# Substitutions in a minibinder against a DUF104 protein

The target is a bacterial DUF104 domain-containing protein.

Target sequence: MKLLLTIEDTFVINARGLVVVPAPRIQEVRGPGDLDVELHFPDGQRRKATLTLLFEFLFPAPAIRRWGCMFRSLAKADVPIGTEVWCEESALLSQPSPSDG

Starting binder: GSSLAEAFRPDVVRKGGEIRIFAPAEHLFTEEEKEEAKEILREFFEENGIDFEEYEESVEEQLEEYVQ

All structures and binding effects here are computed; none is measured.

## V13T+I19L+L63V

Q: Does V13T+I19L+L63V loosen the binder's predicted hold?

A: No, it is about the same. Binder T13 loses valine's contact with target F11, L19 loses a backbone hydrogen bond to target F59, and V63 still meets target F57. The contacts do not explain why these losses are tolerated. The starting design remains the template, the best design so far, from which the next mutant is made.

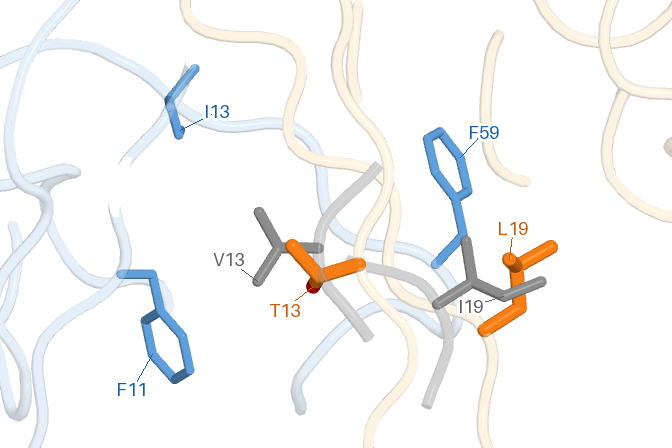
I19L and V13T near target F11, I13 and F59, with old side chains gray, new ones orange and target residues blue. Throughout, dashed lines are the polar contacts of just the one model drawn; only those that persist from model to model count as bonds in the text.

## V13I+P24A+F29L

Q: Is V13I+P24A+F29L beneficial, detrimental or neutral for predicted binding?

A: Highly beneficial. The longer binder I13 reaches target I13, L29 rests on target F55 instead of F57, and A24 stays peripheral. Binder I21 moves from target F59 to F57, binder F8 gains target F55, and binder D11 forms a salt bridge with target R16, although the one to target R65 is lost. The hydrophobic surfaces probably fit better, but no single substitution can take the credit. This mutant becomes the template.

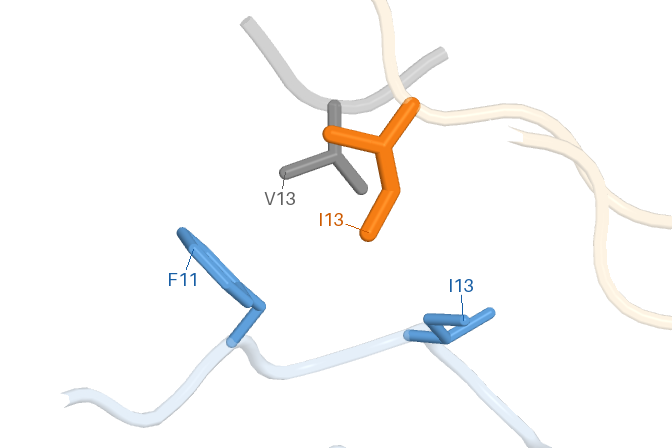
V13I beside target F11 and I13.

## I21F+A23L+S58V

Q: Is I21F+A23L+S58V predicted to bind more strongly?

A: No, it appears to bind far more weakly. Binder F21 leans on target F59 rather than F57, L23 exchanges a backbone bond to target F55 for contact with F57, and V58 stays against target F59. Binder F8 loses target F55 and F57, suggesting that the added bulk crowds this aromatic patch.

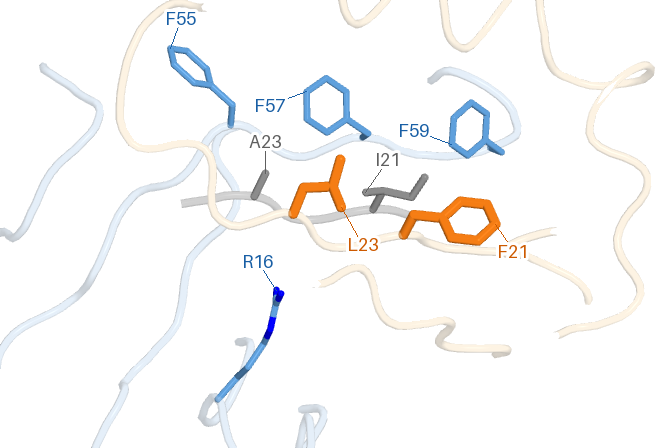
I21F and A23L with target R16, F55, F57 and F59.

## K15R

Q: Does K15R hurt predicted binding?

A: No, it is essentially unchanged. The lysine's salt bridge with target D9 goes, and the arginine lies against target F11. That bridge seems dispensable, though the template keeps K15.

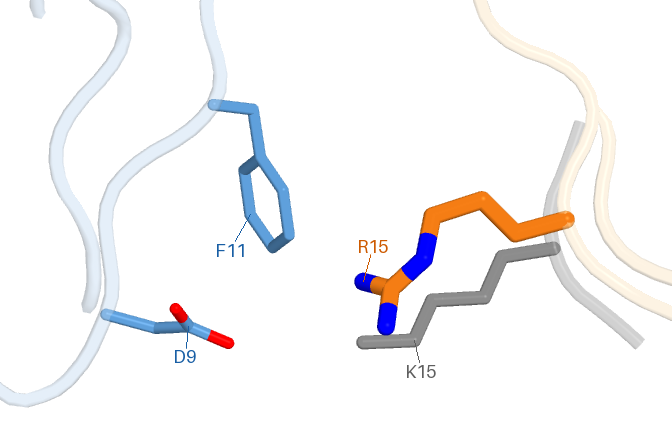
K15R near target D9 and F11.

## S58Y

Q: Does S58Y reduce the modelled hold on the target?

A: Yes, greatly. Tyrosine keeps serine's contact with target F59 and adds a hydrogen bond to the backbone of target A61. However, the binder shifts, separating its F8 from target F55 and its D11 from target R16. The ring may be too large for the original arrangement.

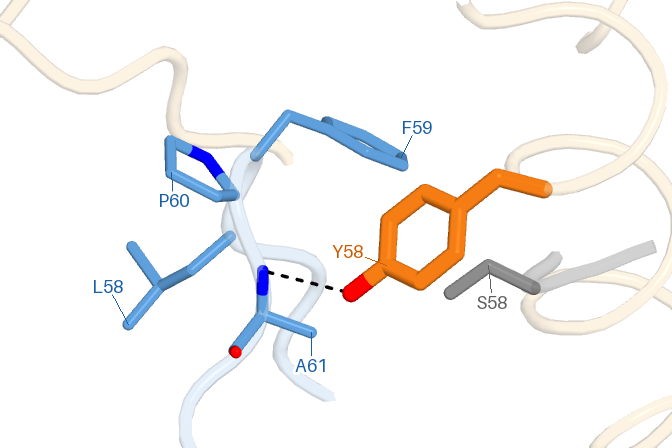
S58Y beside target L58, F59, P60 and A61.

## L41G

Q: Which prediction fits L41G: beneficial, detrimental or neutral?

A: Strongly detrimental. Leucine in the binder's second helix touches target F57, whereas glycine makes no lasting contact, and the binder repositions. Glycine probably both leaves a cavity and destabilizes the helix.

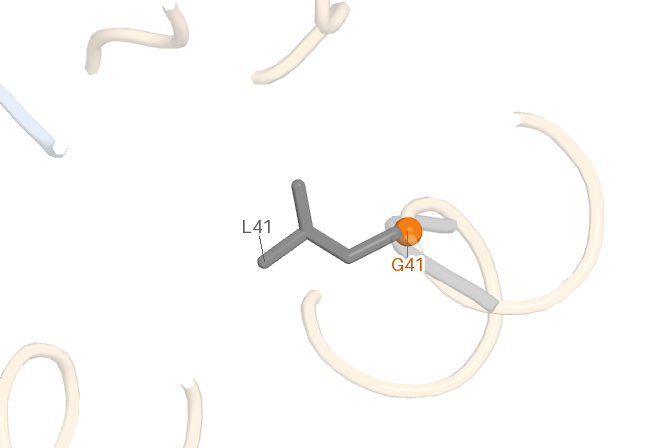
L41G, with the old binder overlaid on the new pose.

## L63I

Q: Is L63I expected to bind more strongly?

A: No, far more weakly. Both isomers touch target F57 from the third helix, yet the binder moves and its F8, D11 and E18 lose interactions. Isoleucine branches closer to the backbone, which may suit this helical site poorly, although similarly branched valine is tolerated in the first mutant, on a different template.

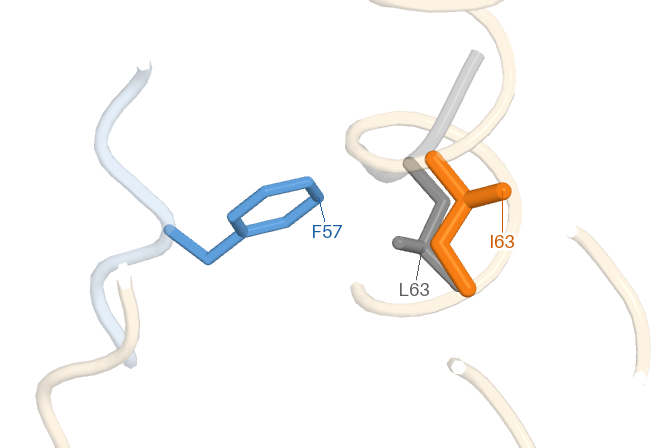
L63I at target F57, with the old binder overlaid on the new pose.

## I19K+F22Y+L28K

Q: Does I19K+F22Y+L28K hurt computed binding?

A: Yes, it does. Binder K19 loses isoleucine's packing and backbone bond with target F59. Y22 gives up target I13, L54 and G68 while gaining L58, and binder K28 moves from target P32 to F55 as the pose changes. More polar side chains plausibly suit these greasy surfaces less well.

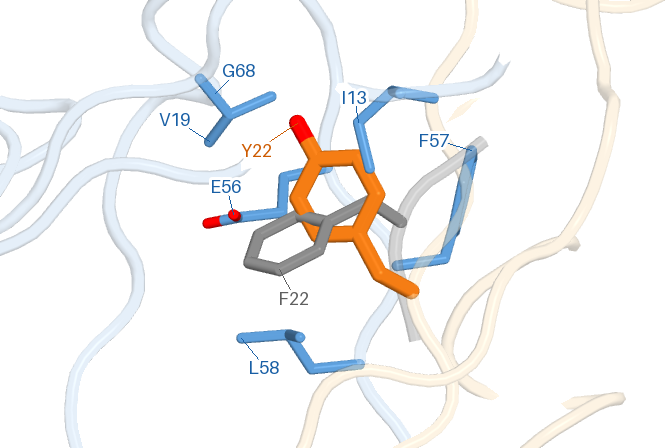
F22Y among target I13, V19, E56 and L58, with the old binder overlaid on the new pose.

## D11S

Q: Does D11S weaken the predicted hold?

A: No, the hold becomes firmer. On the binder's first strand, serine keeps the contact with target I13 and replaces the salt bridge to target R16 with a hydrogen bond. A small neutral group may sit more comfortably beside hydrophobic isoleucine while still engaging arginine. D11S joins the template.

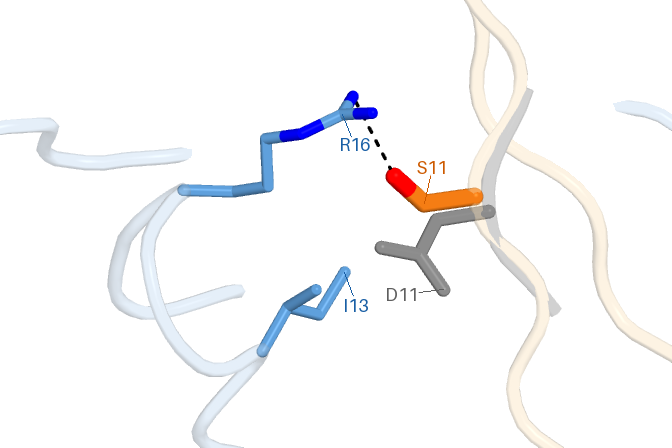
D11S beside target I13 and R16.

## A25N+L29M+Y55R

Q: Is A25N+L29M+Y55R predicted to be beneficial, detrimental or neutral?

A: Severely detrimental. In the template, binder A25 and L29 cover target F55, and binder Y55 meets target F59. The mutant cannot be placed reliably on the target, so there are no trustworthy new contacts to explain the decline.

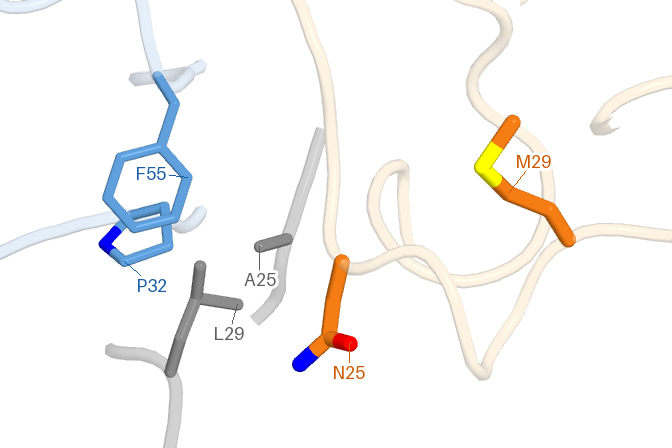
A25N and L29M with target P32 and F55.

## R9V

Q: Is R9V predicted to bind more tightly?

A: No, it appears weaker. Binder R9, in a loop, sits near the like charge of target R16 but also hydrogen-bonds to it through the backbone. Valine merely rests against that arginine, and the binder shifts. Any relief from repulsion seems outweighed by the lost interactions.

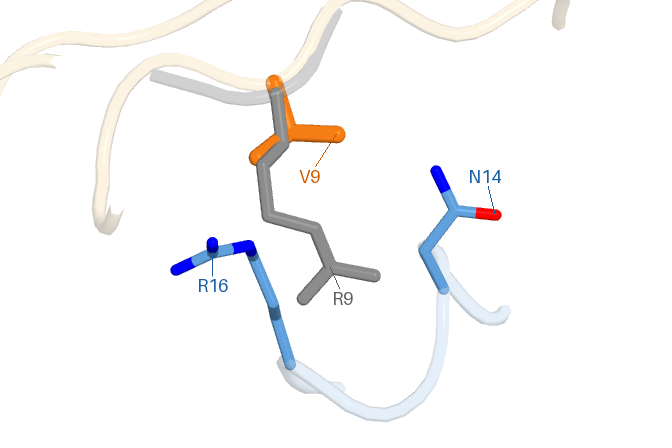
R9V near target N14 and R16, with the old binder overlaid on the new pose.

## R9V+I19R+A23V

Q: Does R9V+I19R+A23V harm modelled binding?

A: Yes, it hurts. Binder V9 has no stable partner, and R19 leaves target F59 to graze P60. Backbone pairing slips by two residues: binder V23 bonds to target F57 instead of F55, and binder I21 to target F59. R9V is unfavorable alone, so the other substitutions' roles are unclear.

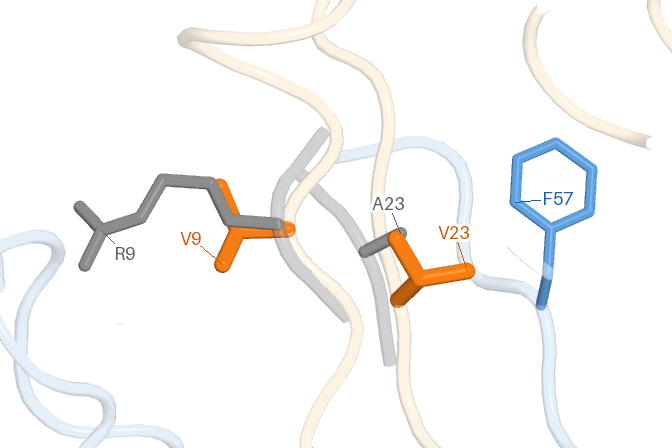
A23V and R9V with target F57, the old binder overlaid on the new pose.

## A25P

Q: Does A25P reduce the expected hold?

A: Yes, the hold is reduced. Proline keeps alanine's contact with target F55 but loses target P32 and the backbone bond to target G33. Its missing amide hydrogen or its rigid ring could account for this change in the binder loop.

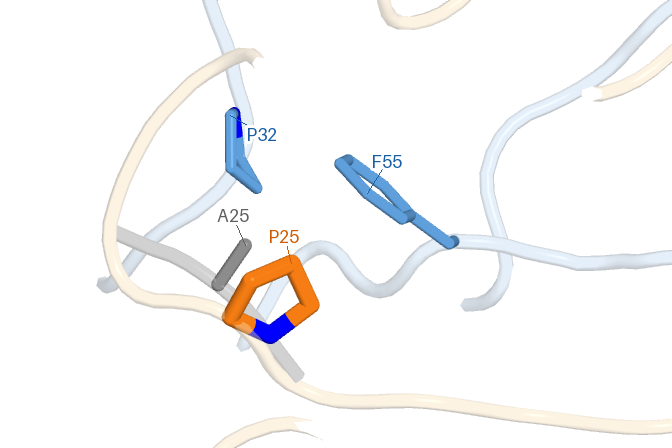
A25P beside target P32 and F55.

## A24S

Q: How is A24S predicted to fare: beneficial, detrimental or neutral?

A: Neutral. Alanine only brushes target L54 and R72, and serine adds just a glancing contact with target R16. The hydroxyl seems to have little to do here, and the template retains A24.

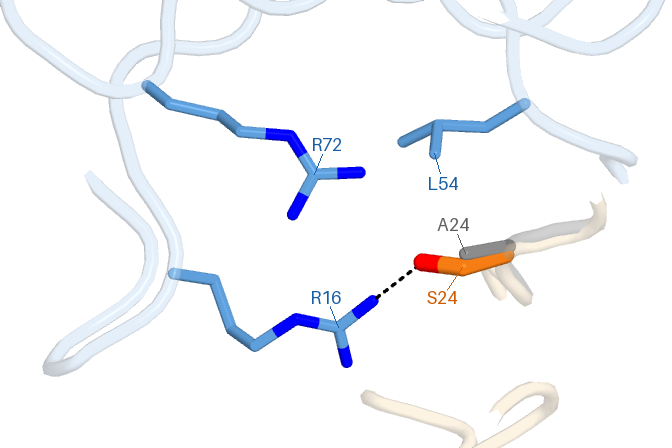
A24S near target R16, L54 and R72.

## E18Q+I21V+L63I

Q: Is E18Q+I21V+L63I computed to bind more strongly?

A: No, much more weakly. Binder Q18 loses target L58, V21 pairs with target F59 instead of F57, and I63 scarcely reaches target F57 in the shifted pose. L63I alone is very costly on the previous template, so it may explain much of this.

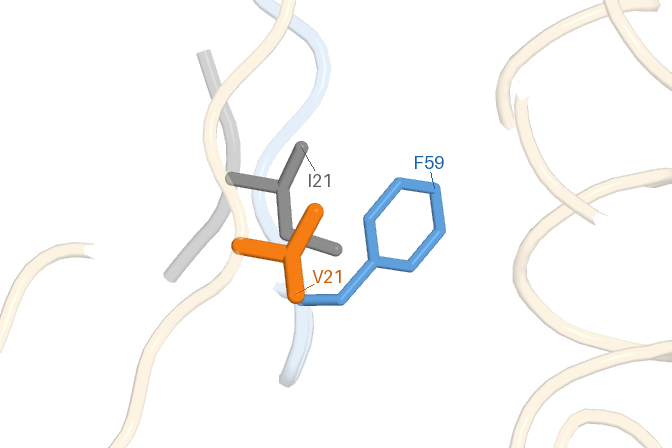
I21V at target F59, with the old binder overlaid on the new pose.

## I13Y+E18I+Y55F

Q: Does I13Y+E18I+Y55F hurt predicted binding?

A: Yes, badly. Binder Y13 keeps target F11 but loses target I13, binder I18 loses target L58, and binder F55 touches target P60 as well as F59. The binder moves, and its I19 parts from target F59. Added hydrophobicity apparently cannot replace a matching shape.

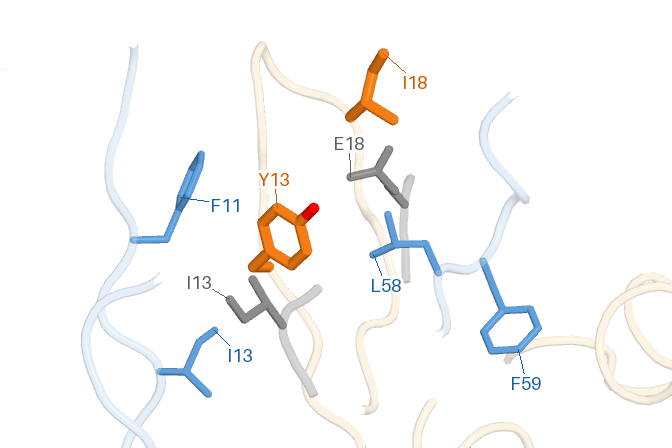
I13Y and E18I with target F11, I13, L58 and F59.

## I19Q+A25L+S58P

Q: Does I19Q+A25L+S58P loosen the computed hold?

A: Yes, by a lot. As the pose shifts, binder Q19 leaves target F59, and L25 bonds to the backbone of target F55 rather than G33. Binder P58 still touches target F59, but proline may distort the third helix. These effects cannot be separated.

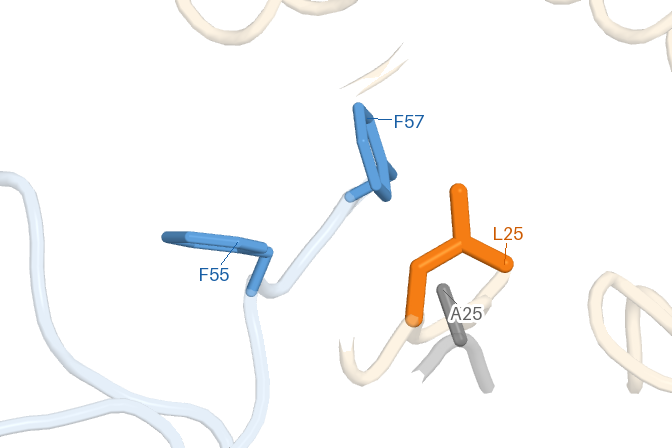
A25L near target F55 and F57, with the old binder overlaid on the new pose.

## L28W

Q: Is the expected effect of L28W beneficial, detrimental or neutral?

A: Strongly detrimental. Leucine rests on target P32, whereas tryptophan settles on target F55, which binder F8 loses. Binder I21 replaces I19 as the backbone partner of target F59. The large ring may push the loop and strand out of alignment.

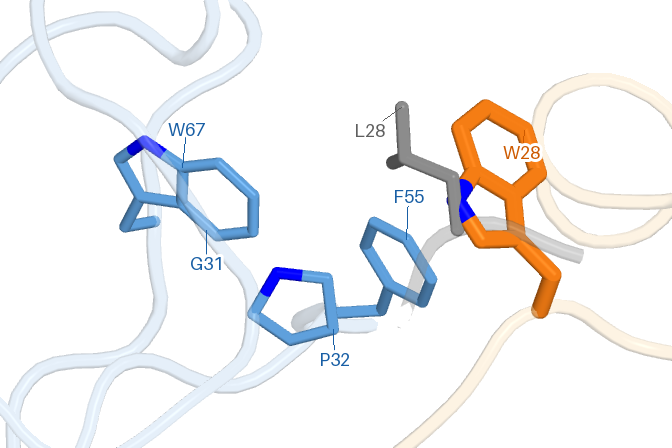
L28W among target G31, P32, F55 and W67.

## What this target wants from a binder

The best design carries D11S+V13I+P24A+F29L and is predicted to bind far better than the start, with a confidently modelled interface.

Final binder: GSSLAEAFRPSVIRKGGEIRIFAAAEHLLTEEEKEEAKEILREFFEENGIDFEEYEESVEEQLEEYVQ

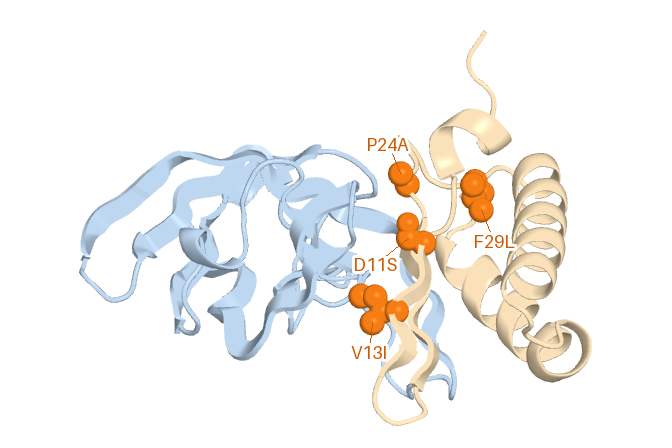
The final complex, with the target pale blue, the binder pale orange and side chains that differ from the start as orange spheres.

The predictions favor a binder strand that pairs I19, I21 and A23 with the backbone of target F59, F57 and F55, respectively. Hydrophobic side chains surround those three rings: binder F8 and L29 cover target F55, binder L41, L63 and Y66 meet target F57, and binder F45, Y55 and V59 meet target F59.

Around this core, they favor binder I13 against target F11 and I13, binder F22 against target V19 and L54, and binder A25 and L28 against target P32. Near target R16, they prefer serine to aspartate at binder position 11 and arginine to valine at position 9. Binder positions 15 and 24 tolerate the conservative changes tried.

They disfavor large aromatics at binder positions 28 and 58, glycine at 41, proline at 25 and isoleucine at 63. Many mutants with weaker predicted binding share a slipped strand pairing and a lost contact between binder F8 and target F55, so a new contact is best judged by whether the rest of the interface stays in place.